The target is a nucleotidyltransferase from Flavobacteriaceae, possibly a single domain of it. The site is mostly helical, with nonpolar patches set among charged and polar side chains, and the binder is a nanobody.

Target: MENQDIRWKQRFEHYSNALKLLNIAVSIGYEKMDDLQKEGFVQRFEFTHELSWKLMKDYLNYQGNFEINGSRDAIREAFKVGLIQDGEVWMEMIKSRNLSSHTYDEATLRQILESVSQKYIKEFNLFFTKMTSLR

Starting nanobody: QVQLQESGGGLVQPGGSLRLSCAASGDISDIIAWGWYRQSPGKQRELVATIDIYGIKFHVYSVKGRFTISRENAKNAWYLQMNSLKPEDTGVYYCHAAHTGFRDSWGQGTQVTVSS

The predicted pose of the binder on its target:
Amino acid sequence: MENQDIRWKQRFEHYSNALKLLNIAVSIGYEKMDDLQKEGFVQRFEFTHELSWKLMKDYLNYQGNFEINGSRDAIREAFKVGLIQDGEVWMEMIKSRNLSSHTYDEATLRQILESVSQKYIKEFNLFFTKMTSLR
Amino acid sequence: QVQLQESGGGLVQPGGSLRLSCAASGDISDIIAWGWYRQSPGKQRELVATIDIYGIKFHVYSVKGRFTISRENAKNAWYLQMNSLKPEDTGVYYCHAAHTGFRDSWGQGTQVTVSS
């Protein structure tokens, strides 16, 4: 129990760091970035998203649920137990994460960064607040 | 506590160069990004450049190709090399550190004046 409590809290610290860096990128605004910088912004989204669902998994493992098999499972269970409130936006993030790995199209990349800036950052910040309350 | 101290500001002619330095002291173990902001008269403070613990750099478009941020881990210092300075670069420049836990540290600011 103590080791599992330490695991999700360590993951939470990594999530918090990634989220802080993503917030900085959002505050710059992708319109003020060149192509290389936009790739860095996408990278920060990718890190934050990966750490978010792994944090959900680690916390759910701490709560006794060991049947989380990937990001979709983690997000579904996190929604069911109230760690997140907008399951549709979190499922949309999965699509955006998959697209970011194969994006050759500037319009698609712009759409992903717009969604991060307008929707995903809010959900990430709400999740941060929720997990802070559980420490 | 972290203390940030800027140096290297001053008066320079258009087209000139300056190098700003930021020295950090105190507990720096939780810094995850190092940056420079500026505040022009009558405007809000804006980001100029930042570098994170992964080495990813951002520069705002208006300074791209002219300003370069760098970090020297061994000296707990980071720098802003400013080339091809323009009058619109005039302002107070602040060094910045982002910490874990959504905390920020700021220097006191150094004046940069670009005048003909």

Residues are numbered sequentially along each chain, without an antibody numbering scheme. All structures and binding outcomes here are computed rather than measured. Each mutant is made from the running best and compared with it.

## Mutant 1

The binder's I56, in CDR2, rests against target Q43. What does I56→W do?

Prediction: The mutant is predicted to bind far better and becomes the running best. W56 lies against target I28, M33, Q37, G40 and R44. Its broad ring probably buries surface that isoleucine cannot reach, outweighing contacts lost by binder D52, F58 and K64.

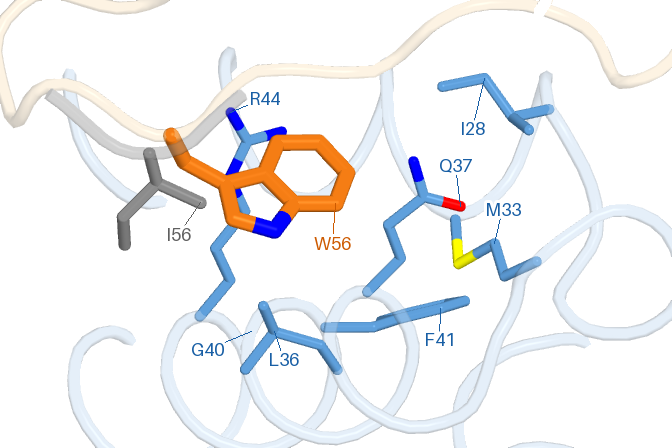
I56→W near target I28, M33, Q37, G40 and R44, with the old side chain gray, the new one orange and target residues blue. Here and below, any dashes link polar atoms that lie close in one sampled model; the text follows the consensus of the predictions, so the two can differ.

## Mutant 2

Binder D52 (CDR2) touches target L21 and forms a salt bridge with R44, while H59 (CDR2) and H99 (CDR3) graze target Q37 and K20, respectively. How do D52→W, H59→K and H99→Y fare together?

Prediction: They underperform badly in silico, and the mutant cannot be placed reliably on the target. Trading a charge partner of R44 for a bulky ring is a plausible cause, but no swap is isolated.

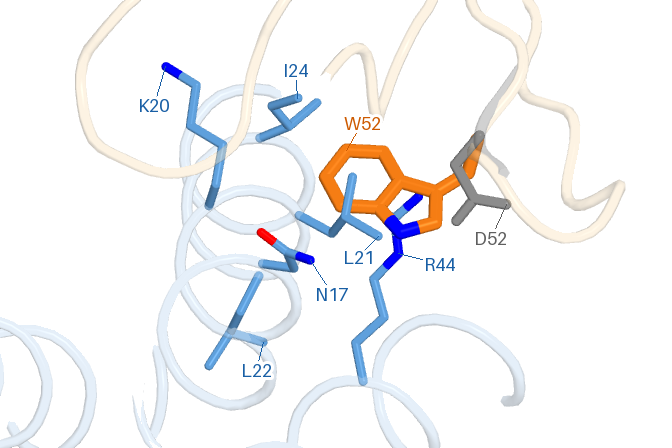
D52→W, overlaid on the running best's pose, near target L21, I24 and R44.

## Mutant 3

In CDR3, binder A98 sits against target K20. What follows from A98→D?

Prediction: The predicted effect is negative. D98 forms a salt bridge with K20, but binder D104 loses its own. The new acid seems only to displace an existing partner, while being costlier to bury than alanine.

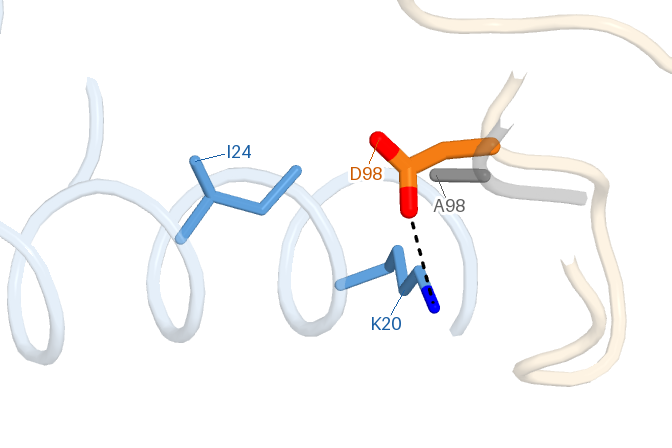
A98→D beside target K20 and I24.

## Mutant 4

Binder D52 pairs with target R44, and both it and Y54 (CDR2) touch L21. Binder F102 (CDR3) contacts target L19, K20 and F128. What comes of D52→Q, Y54→L and F102→G?

Prediction: The mutant is far inferior by the score and docks differently. Q52 now meets target N23 and I24 and hydrogen-bonds to S27, L54 meets N125 and F128, and G102 has no lasting contact. Losing a charge and two rings at once probably unseats the original arrangement.

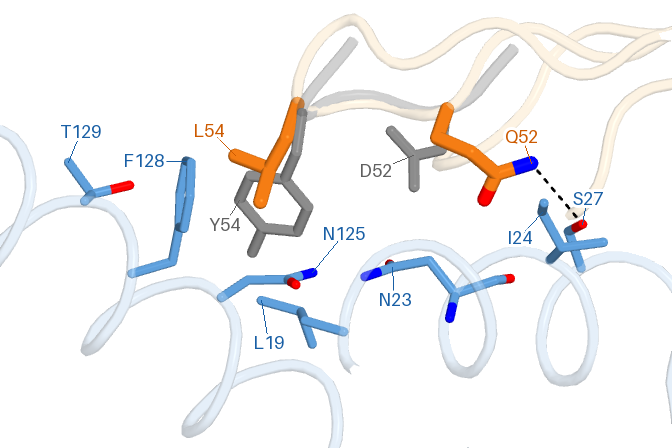
Y54→L and D52→Q near target N23, I24, S27, N125 and F128, with the earlier binder overlaid on the mutant's pose.

## Mutant 5

The binder's I28 (CDR1) makes no stable contact, its F58 (CDR2) touches target I28, M33 and Q37, and its T100 (CDR3) touches target N17. What about I28→T, F58→Y and T100→S?

Prediction: This mutant outperforms in silico, and all three swaps carry forward. T28 stays uninvolved, Y58 keeps only target I28, and S100 hydrogen-bonds to N17, while binder A98 loses touch with K20. The hydrogen bond may help, but the credit cannot be divided.

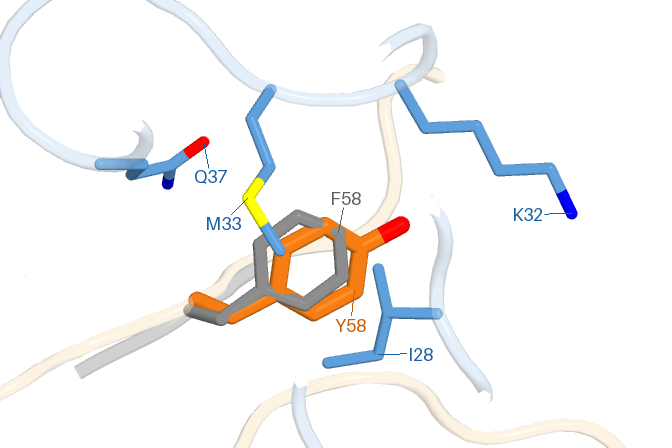
F58→Y among target I28, K32, M33 and Q37.

## Mutant 6

Binder F102 now nestles against target S16, L19, K20 and F128. How does F102→Y compare?

Prediction: It is predicted to bind worse. Y102 gains a hydrogen bond to target N23 but leaves S16. Accommodating the hydroxyl may shift the ring within a largely nonpolar spot, costing more than the bond returns.

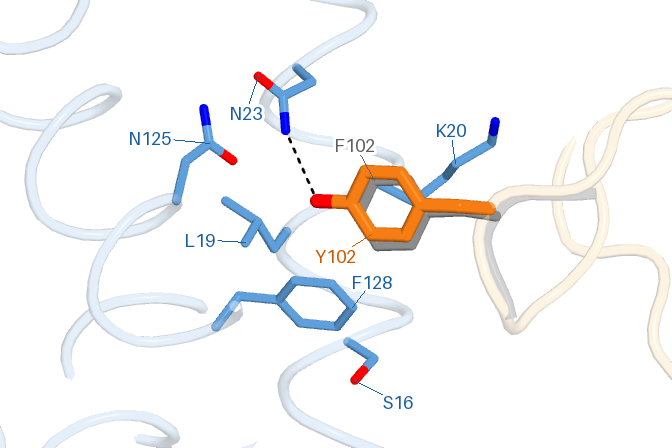
F102→Y among target S16, L19, K20, N23 and F128.

## Mutant 7

Binder D30, in CDR1, has no persistent target contact. What is the effect of D30→S?

Prediction: The score is essentially level, so D30 stays. Serine makes no stable contact either. Binder S100 loses its hydrogen bond to target N17, which suggests that bond matters little.

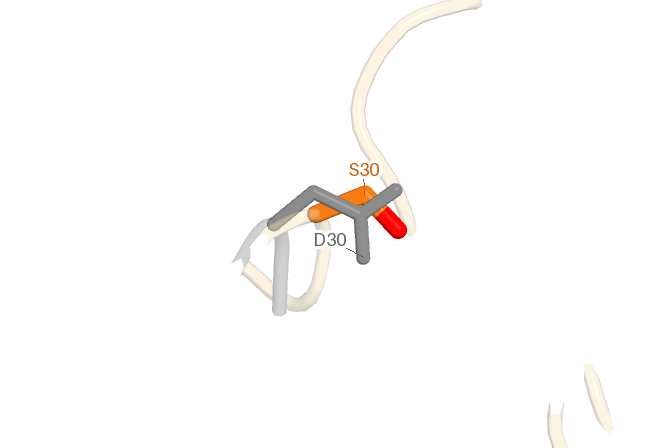
D30→S, with no target residue close enough to draw.

## Mutant 8

Binder G55, in CDR2, holds no steady contact with the target. What happens with G55→N?

Prediction: The predicted effect is neutral, and glycine remains. N55 finds no partner, and the loop apparently tolerates the added side chain.

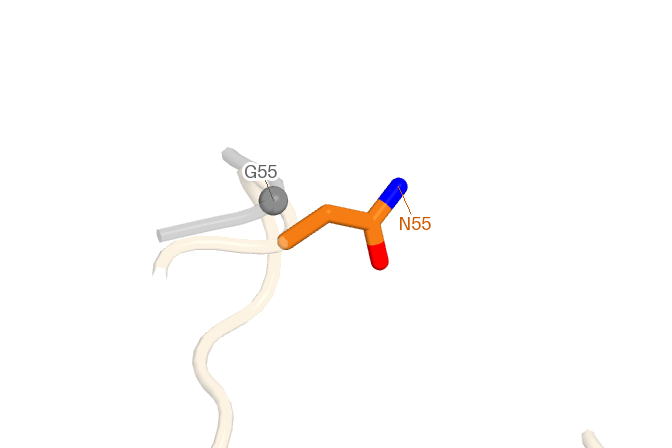
G55→N, with no target residue in drawing range.

## Mutant 9

Binder H99 only brushes target K20. Where does H99→L leave the design?

Prediction: The swap is predicted to stabilize the complex and joins the running best. L99 is just as marginal to K20, and binder S100 loses its bond to N17, so the contacts do not explain the gain.

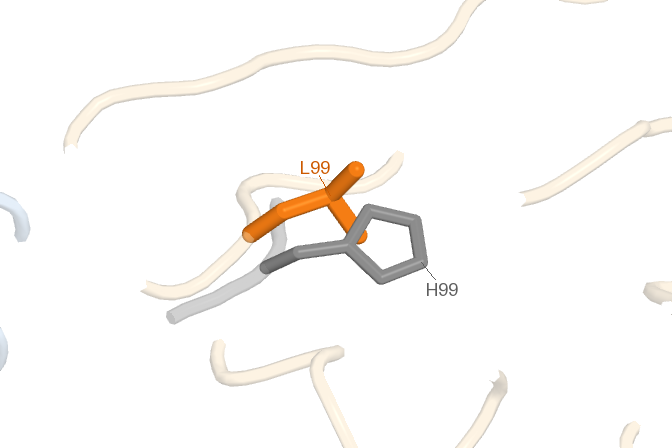
H99→L, with no target residue near enough to show.

## Mutant 10

Binder R103, in CDR3, skims target K20. What does R103→T change?

Prediction: The mutant performs about the same in silico and is not kept. T103 also skims K20, so removing a positive charge this peripheral seems to matter little.

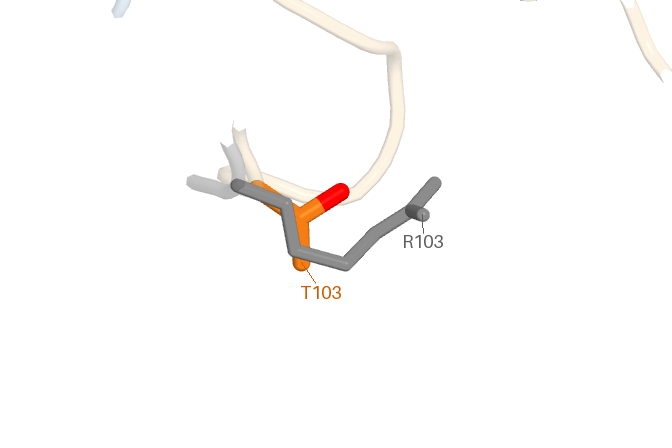
R103→T, with no target residue close enough to draw.

## Mutant 11

Binder W56 now covers target A25, I28, M33, Q37 and G40 and hydrogen-bonds to the backbone of Q37. How does W56→I fare in this setting?

Prediction: The predicted effect is strongly negative. I56 reaches only G40, and binder Y54 loses contact with target R44. Being nonpolar is apparently not enough without the ring's breadth and its NH donor.

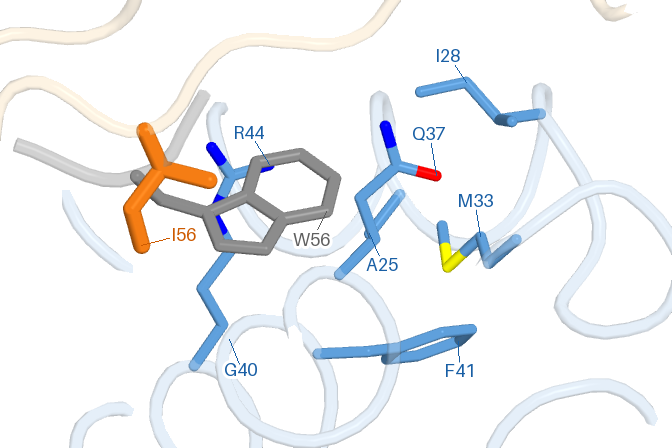
W56→I near target A25, I28, M33, Q37 and G40.

## Mutant 12

Binder I53 (CDR2) and G101 (CDR3) lightly touch target L21 and N17, respectively, and Y58 leans on target I28. What results from I53→V, Y58→S and G101→S?

Prediction: The mutant is predicted to bind far worse. V53 still grazes L21, S101 hydrogen-bonds to target E13, and both S58 and the backbone of binder H59 bond to Q37. These polar gains may not replace a ring against target I28, though the other swaps could share the blame.

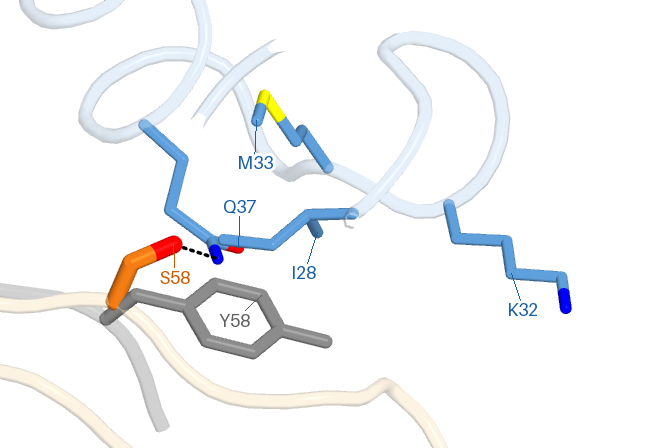
Y58→S near target I28, K32, M33 and Q37.

## Mutant 13

Binder W56 spans the patch around target M33 and bonds to the Q37 backbone. What does W56→Q do?

Prediction: It is predicted to destabilize the complex greatly. Q56 touches G40 and hydrogen-bonds to R44, while binder Y54 loses target R44 and F47. Like isoleucine, glutamine probably covers too little of the patch.

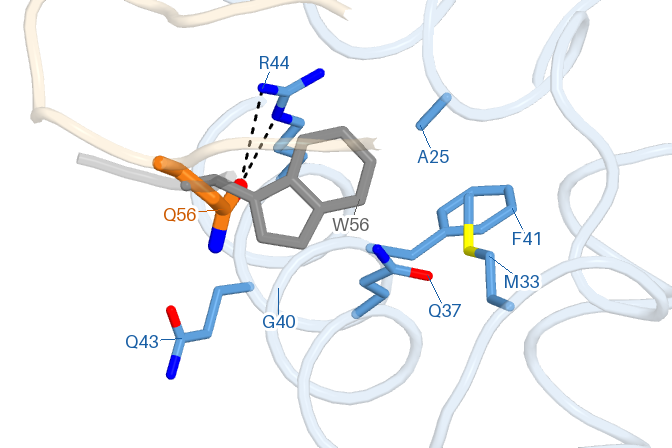
W56→Q near target M33, Q37, G40 and R44.

## Mutant 14

Binder R103 lies at the fringe of target K20. How does the charge reversal R103→E turn out?

Prediction: The two designs are comparable by the score, and arginine stays. E103 forms no salt bridge with K20, presumably being too peripheral for its charge to count.

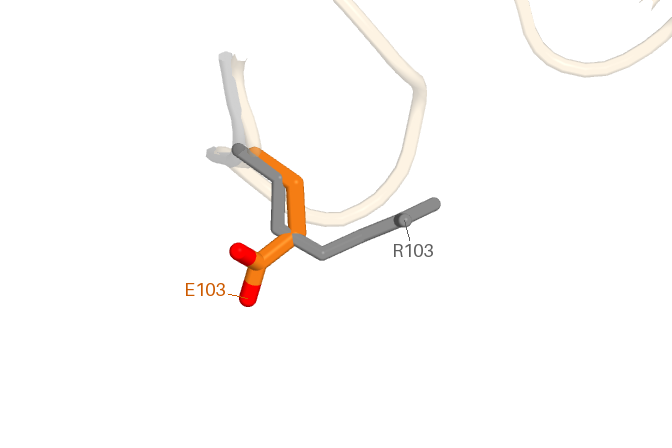
R103→E, with no target residue in drawing range.

## Mutant 15

Binder G55 now grazes target R44, Y58 rests on target I28, and R103 brushes K20. What is the combined effect of G55→N, Y58→T and R103→Y?

Prediction: The mutant underperforms by a wide margin in silico. N55 has no stable contact, T58 touches target I28 and Q37, and Y103 remains marginal. Binder W56 gains target F41 but loses I28 and its bond to the Q37 backbone, while binder H59 and S100 gain hydrogen bonds. Since G55→N and other swaps at 103 were neutral alone, Y58→T is the likeliest cause, perhaps by unsettling W56.

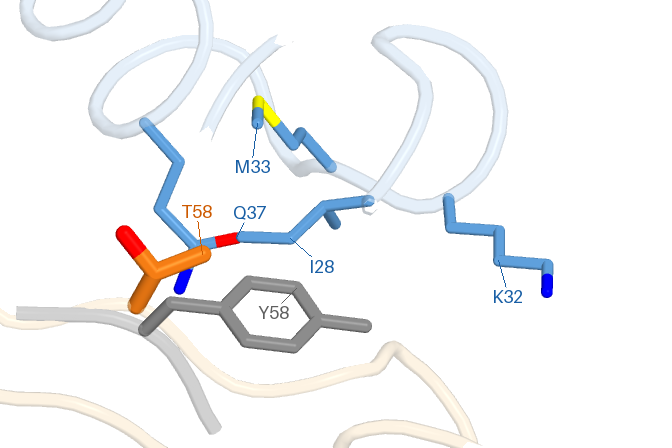
Y58→T near target I28, K32, M33 and Q37.

## What the target wants

The overall best is mutant 9, carrying I28→T, I56→W, F58→Y, H99→L and T100→S. It is predicted to bind far better than the start, with a confidently modelled interface.

Final nanobody: QVQLQESGGGLVQPGGSLRLSCAASGDTSDIIAWGWYRQSPGKQRELVATIDIYGWKYHVYSVKGRFTISRENAKNAWYLQMNSLKPEDTGVYYCHAALSGFRDSWGQGTQVTVSS

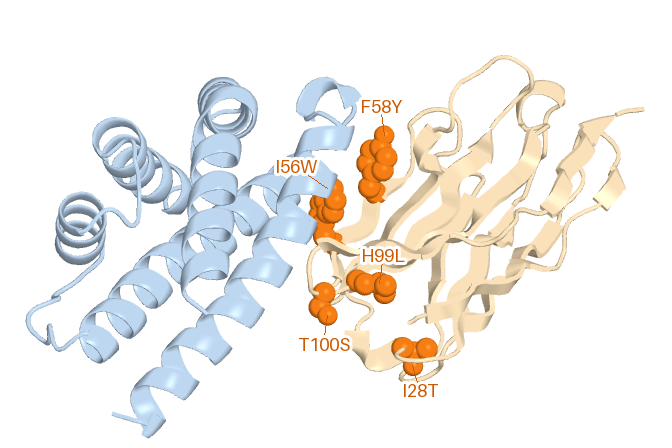
The final complex, with the target pale blue, the binder pale orange and side chains that differ from the start as orange spheres.

Above all, the predictions favor tryptophan at binder position 56, covering target A25, I28, M33, Q37 and G40. They also favor phenylalanine at 102 against target L19, K20 and F128, alanine over aspartate at 98 and, for unclear reasons, leucine over histidine at 99.

Combined swaps suggest, less firmly, keeping a ring at binder 58 against target I28, Y54 against L21, R44 and F47, and D52 paired with R44. The binder's I32 and L47 add nonpolar contact, and its K64 and D104 form salt bridges with target D34 and K20, though none of these was varied. Binder positions 30, 55 and 103 tolerate the single swaps tried.

The predictions argue against shrinking the interface rings, adding a second acid beside target K20, or giving up nonpolar contact for an extra hydrogen bond.